# Minibinder design against gluconate 5-dehydrogenase

Target, gluconate 5-dehydrogenase: MSKYDTELQDFGTLFSLKGKIAVVTGGSRGLGLHAASAFLQAGCTTVYITSRKASACHTAITTLNSLPNLSADAKAISILADISTIEGITHLVSEVMNLNVKSVFGTVRLFAPLLQKAATPEDPSRVIVTASIAGLAVSPPSPTSAIGYSASKAAAIHLTRSLAMELGPRNILCNSISPGFFPSKMANGIIEKQGGAQKLAKANPHGRLGRPEDVAGAVVYLASRAGSHVNGANLVVDGGEVLSRGGSVDEEEEQKAKL

Starting binder: GGPQLPFVFPEVSGESGEEFHRQLREAIRLAPEYLRELAEVQRKLEKADREGDKEAYRRAVRELDEVFERYMKIAEELEKRLG

All structures and outcomes here were predicted computationally, and none was checked by experiment.

## 1. p.Leu38Ser, p.Ala39Asn, p.Leu64Met

Binder Leu38 rested on target Leu99 and Ser103, Ala39 on Ser84 and Thr85, and Leu64 on Asn98 and Leu99. Predicted affinity fell sharply, so the starting binder remained the parent sequence. Ser38 only grazed Leu99, Met64 kept Leu99 alone, and Asn39 hydrogen-bonded to the Ser84 backbone. That bond probably could not repay the lost hydrophobic cover around Leu99.

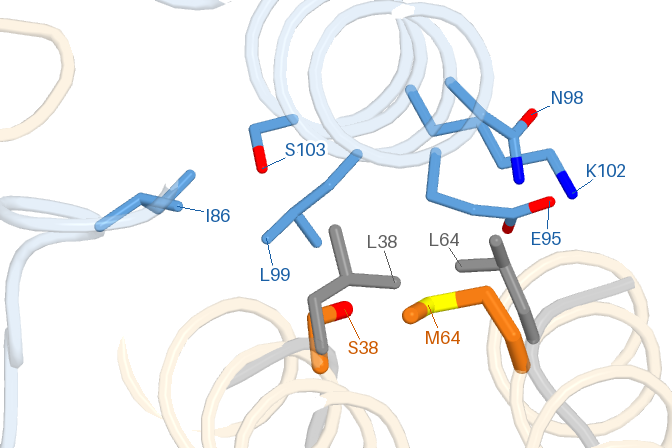
p.Leu64Met and p.Leu38Ser near Asn98, Leu99 and Ser103, with old side chains gray, new ones orange and target residues blue. Each close-up shows one of several predicted models, with close polar atoms joined by dashes; the text follows the consensus of the predictions, so the two can differ.

## 2. p.Gln4Pro, p.Phe9Tyr, p.Pro10Tyr

In the binder's strand, Gln4 hydrogen-bonded to target Gly32 and Thr130, while Phe9 paired with Ile21 and packed against Val23, Leu114, Leu115 and Ala118. Pro10 lay against Ala118, Ala119 and Asp123 to Ser125. The calculation strongly disfavored this mutant. The pose shifted, leaving Pro4 at Glu87, Tyr9 at Thr107 and Tyr10 skimming Val23. Proline lacks a backbone NH and the tyrosines added bulk, either of which could have upset strand pairing.

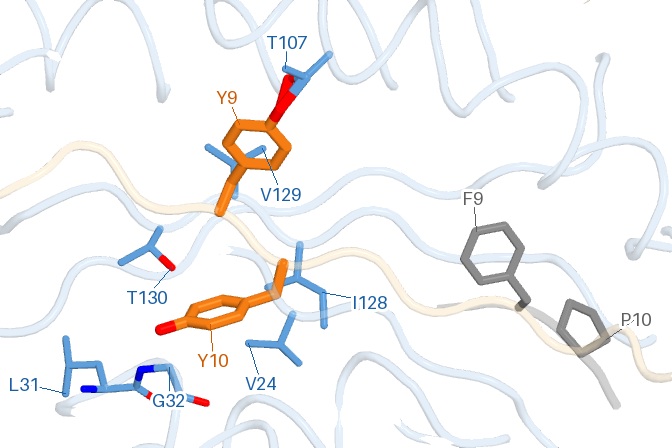
p.Phe9Tyr and p.Pro10Tyr near target Thr107 and Ile128, with the old binder overlaid on the new pose.

## 3. p.Leu24Ile, p.Leu30Met

Leu24, in the binder's first helix, sat among target Val23, Tyr48, Phe111 and Leu114; Leu30 scarcely reached Leu110. The pair was expected to hurt considerably. Met30 packed against Leu110, but Ile24 kept only Tyr48 and added Ile21, and binder Ala31 left Phe111. Isoleucine branches closer to the backbone and may have filled this pocket poorly.

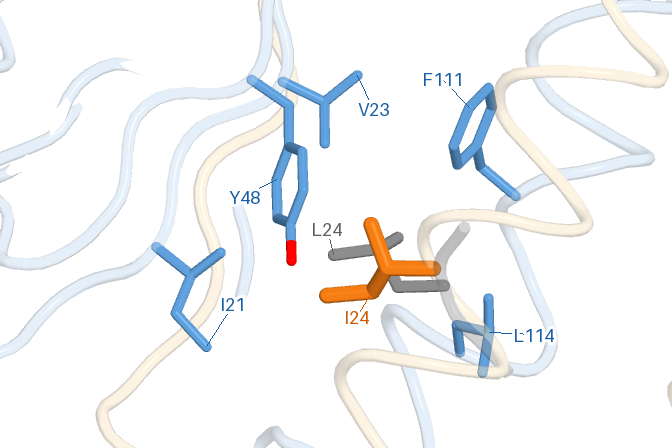
p.Leu24Ile beside target Ile21, Val23, Tyr48, Phe111 and Leu114.

## 4. p.Leu24Ile, p.Glu79Gln

Binder Leu24 occupied the same pocket, and Glu79 touched target Pro113 and formed salt bridges with Arg109 and Arg170. Predicted affinity fell. Gln79 traded the salt bridges for hydrogen bonds to Gln116 and Arg170, while Ile24 repeated its earlier contact losses. That recurrence cast suspicion on Ile24, although the missing charge may also have mattered.

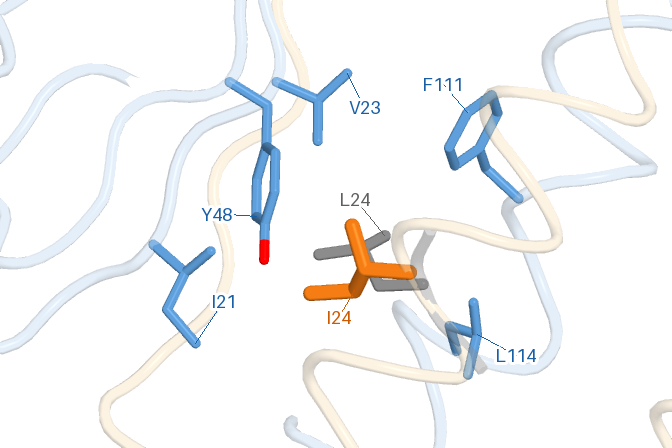
p.Leu24Ile with target Val23, Tyr48, Phe111 and Leu114.

## 5. p.Phe68His, p.Ala75Met

On the binder's second helix, Phe68 lay against target Lys102 and Phe105, and Ala75 against Arg109 and Leu110. These substitutions were heavily disfavored by the calculation. His68 met Arg109 instead, Met75 merely brushed Leu114, and binder Tyr34 lost its bond to Lys102. A more polar ring and a longer side chain in a tight spot plausibly displaced the helix.

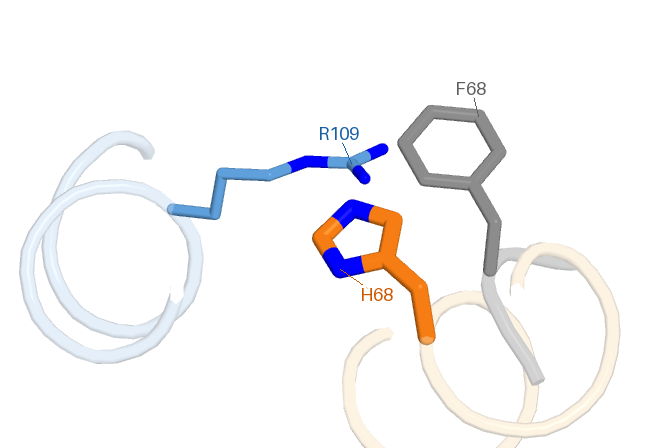
p.Phe68His near target Arg109, with the old binder overlaid on the new pose.

## 6. p.Phe20Tyr, p.Arg36Leu, p.Val61Ala

Binder Phe20 packed against target Ile21, Leu114 and Ala118, Arg36 touched Asp82, and Val61 hardly met Glu95. The mutant was expected to hurt binding. Tyr20 hydrogen-bonded to the Leu114 backbone and reached Lys117 but left Ile21 and Ala118. Leu36 moved to Ile83, and Ala61 made no lasting contact. The added hydroxyl may have drawn the ring out of its nonpolar site.

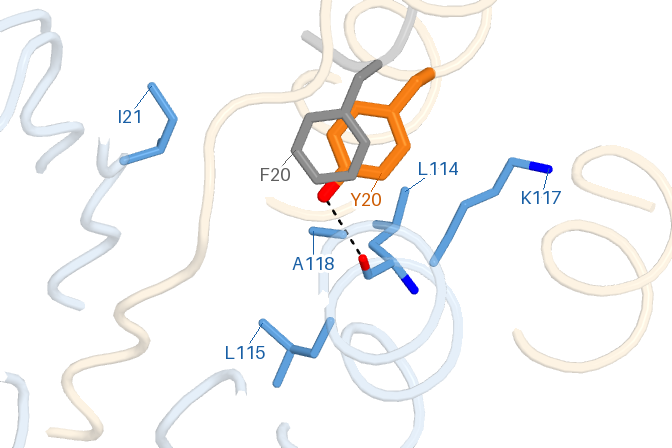
p.Phe20Tyr among target Ile21, Leu114, Lys117 and Ala118.

## 7. p.Tyr34Trp, p.Glu46Pro, p.Leu82His

Binder Tyr34 hydrogen-bonded to the target's Lys102 backbone and touched Ser103, Gly106 and Leu110. Glu46 contacted Thr90 and Leu92, and Leu82 covered Pro113 and Leu114. Predicted affinity dropped steeply. Trp34 bonded to Thr107 but lost Lys102 and Leu110, Pro46 met Glu95, and His82 left Pro113. Proline probably strained the helix, though any of the three could have contributed.

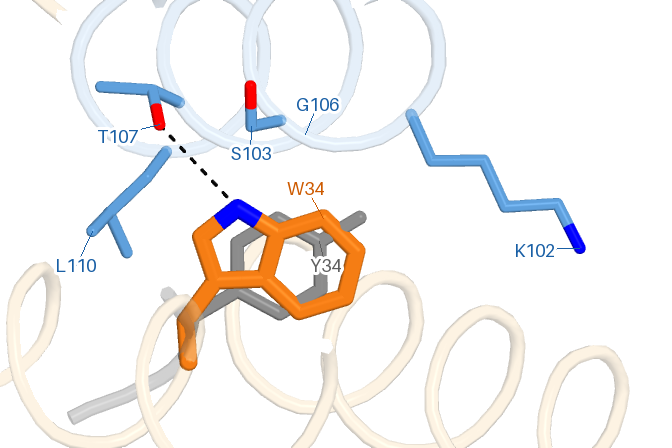
p.Tyr34Trp beside target Lys102, Gly106, Thr107 and Leu110.

## 8. p.Pro6Asn, p.Gly83Leu

Binder Pro6 packed against target Phe39 and Ile128, pairing with the latter's backbone; terminal Gly83 had no stable contact. Predicted affinity rose, and this mutant became the parent sequence. Asn6 kept the pairing and Phe39 while adding a side-chain hydrogen bond to the Ile128 backbone. Leu83 covered Pro113, Gln116 and Lys117. A better-anchored strand, the extra packing or both could explain the gain.

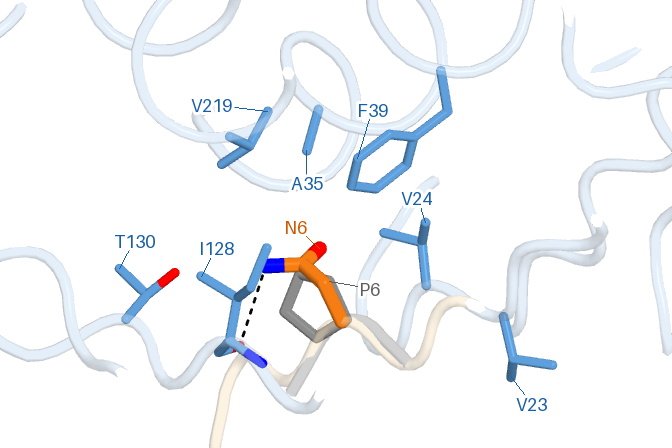
p.Pro6Asn near target Phe39, Ile128 and Thr130.

## 9. p.Pro10Val, p.Leu45Tyr

Binder Pro10 nestled against the target between Ala118 and Ser125, and Leu45 touched Glu95. The calculation disfavored the pair by a wide margin. Tyr45 added Leu92, but the pose shifted and Val10 took over Phe39, Arg126 and Ala223, formerly partners of binder Val8. The strand apparently slipped by two residues. Both mutants lacking Pro10 changed pose, suggesting that it set the strand's register.

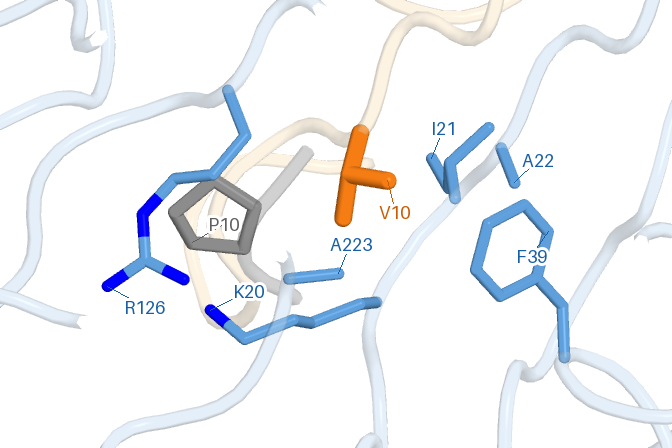
p.Pro10Val near target Phe39, Arg126 and Ala223, with the old binder overlaid on the new pose.

## 10. p.Asp49Tyr, p.Leu82Val

Binder Asp49 hydrogen-bonded to target His91 and touched Leu92, while Leu82 lay on Pro113 and Leu114. Predicted affinity was essentially unchanged, and the parent sequence was kept. Tyr49 packed against both former partners; Val82 retained its two and added Lys117. Both sites seemed to accept replacements that preserved their packing.

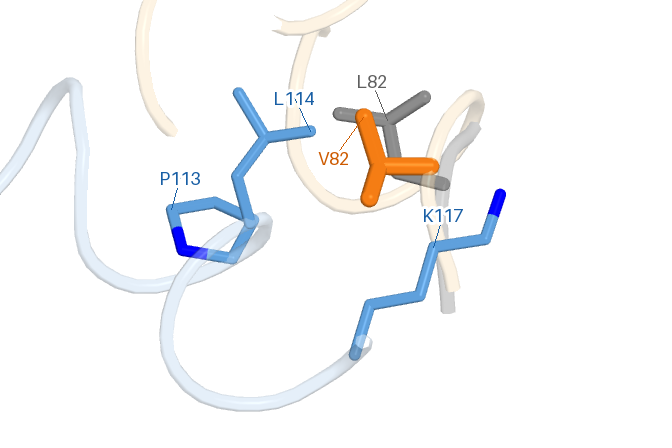
p.Leu82Val beside target Pro113, Leu114 and Lys117.

## 11. p.Gly1Val, p.Ile28Leu, p.Leu64Ile

Binder Gly1 grazed target Thr85 and Ile86, Ile28 sat among Val23, Tyr48, Ile79 and Phe111, and Leu64 touched Asn98 and Leu99. The calculation was indifferent, so none was adopted. Val1 made only glancing contacts, Leu28 kept all four partners, and Ile64 retained Leu99. Similar hydrophobic bulk apparently sufficed at 28 and 64.

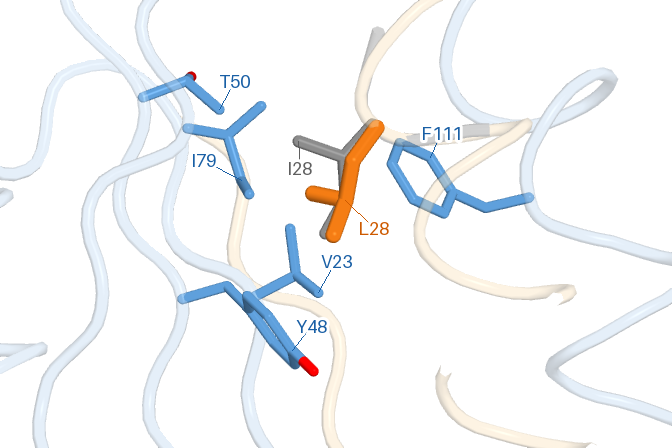
p.Ile28Leu among target Val23, Tyr48, Ile79 and Phe111.

## 12. p.Phe9Met, p.Ile28Ala

Binder Phe9 and Ile28 both reached target Val23, the former also touching Leu114 and the latter Tyr48. Together the substitutions were expected to hurt. Met9 kept its backbone pairing with Ile21 but lost Val23 and Leu114, while Ala28 held only Ile79 and Phe111. The smaller side chains likely left the hydrophobic core underfilled.

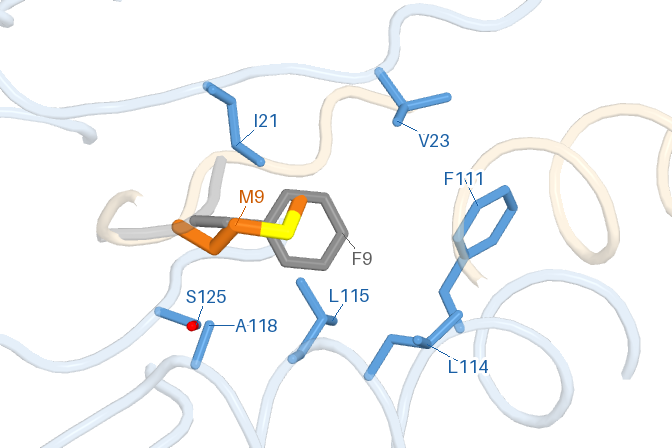
p.Phe9Met near target Ile21, Val23, Leu114 and Leu115.

## 13. p.Pro32Leu, p.Gln42Glu, p.Tyr71Asn

Binder Pro32 touched target Ala81 and Ile83. Gln42 packed against Ile86 and Leu99 and bonded to the Glu87 backbone, while Tyr71 just reached Leu110. The calculation favored this mutant, which became the parent sequence. Leu32 spread across Thr50, Ile79, Leu80 and Ala81, Glu42 exchanged Glu87 for Ile89, and Asn71 hydrogen-bonded to the Gly106 backbone. Leucine may have both extended the packing and regularized the helix.

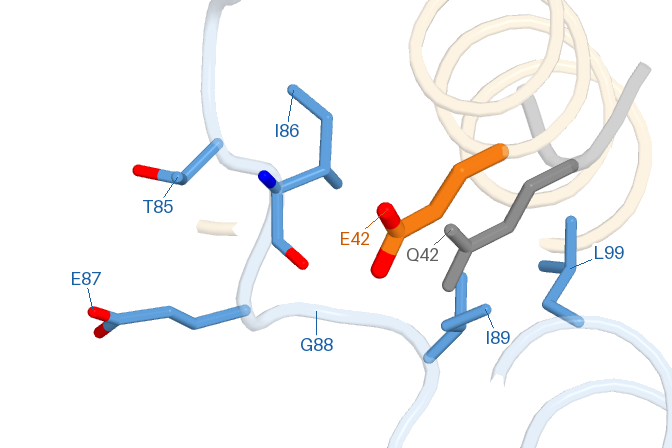
p.Gln42Glu near target Ile86, Glu87, Ile89 and Leu99.

## 14. p.Glu42Gln, p.Asn71Tyr

These substitutions restored the earlier residues at binder Glu42, which touched target Ile86, Ile89 and Leu99, and Asn71, which contacted Gly106 and Leu110. Predicted affinity held level, and the parent sequence stayed. Gln42 kept only Leu99, and Tyr71 lost the hydrogen bond. Since reverting both made little difference, Leu32 probably supplied most of the preceding gain.

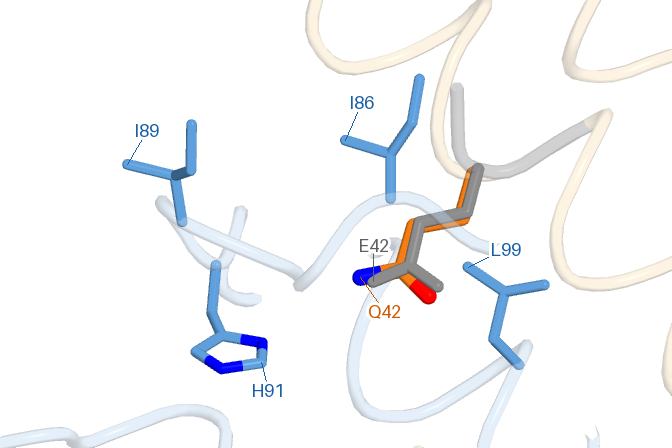
p.Glu42Gln with target Ile86, Ile89, His91 and Leu99.

## 15. p.Arg25Leu, p.Arg43Ile, p.Leu83Tyr

Binder Arg25 hydrogen-bonded to target Tyr48 and touched Ile79, Arg43 met Ile86, and Leu83 lay on Pro113 and Gln116. The mutant was expected neither to help nor to hurt, and was set aside. Leu25 kept the packing without the bond, Ile43 moved to Ile89, and Tyr83 added hydrogen bonds to the Pro113 and Lys117 backbones. Binder Asp49 lost its contacts, so gains and losses may have cancelled.

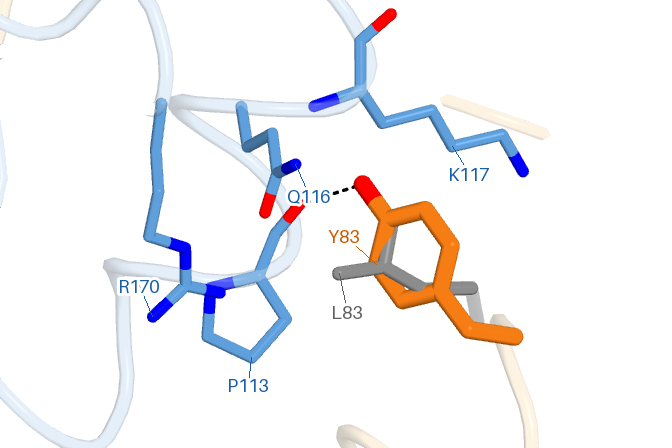
p.Leu83Tyr beside target Pro113, Gln116 and Lys117.

## Final design and target preferences

The best design was mutant 13: GGPQLNFVFPEVSGESGEEFHRQLREAIRLALEYLRELAEVERKLEKADREGDKEAYRRAVRELDEVFERNMKIAEELEKRLL

It carried p.Pro6Asn, p.Pro32Leu, p.Gln42Glu, p.Tyr71Asn and p.Gly83Leu, had a confidently modelled interface, and was predicted to bind better than the starting binder.

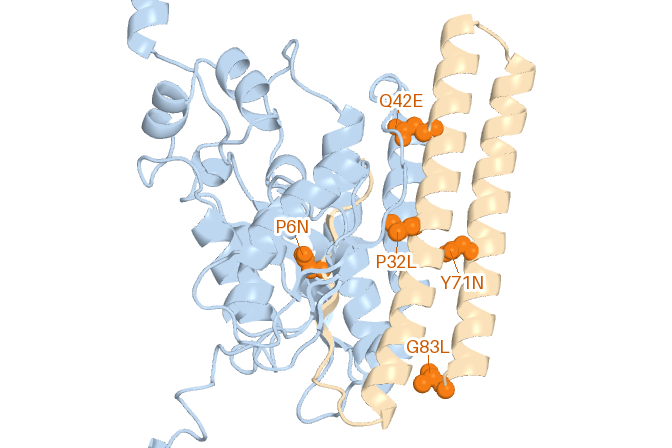
The final complex, with the target pale blue, the binder pale orange and side chains differing from the start as orange spheres.

The predictions favored a binder strand, residues 4 to 9, paired with target Ile21 to Thr25 on one side and Arg126 to Thr130 on the other, with Asn at 6 and Pro at 10. They also favored filling the hydrophobic surface around target Ile21, Val23, Tyr48, Phe111 and Leu114 with binder Phe7, Phe9, Phe20, Leu24 and either Ile or Leu at 28, extended by Leu32 toward target Ile79 to Ala81.

Along the target helix from Leu99 to Gln116, the preferred designs kept binder Tyr34, Leu38, Phe68, a small Ala75 and an acidic Glu79 facing target Arg170, with aliphatic residues at 64 and 82 and Leu or Tyr at 83. Binder positions 1, 25, 42, 43, 49 and 71 appeared tolerant.

Disfavored mutants introduced proline into the strand or first helix, replaced Pro10, put Ile at 24, enlarged Ala75, or made buried side chains smaller or more polar. Because substitutions always came in groups, these individual preferences remained inferences. Overall, the predictions favored preserving strand register and hydrophobic packing over gaining isolated hydrogen bonds.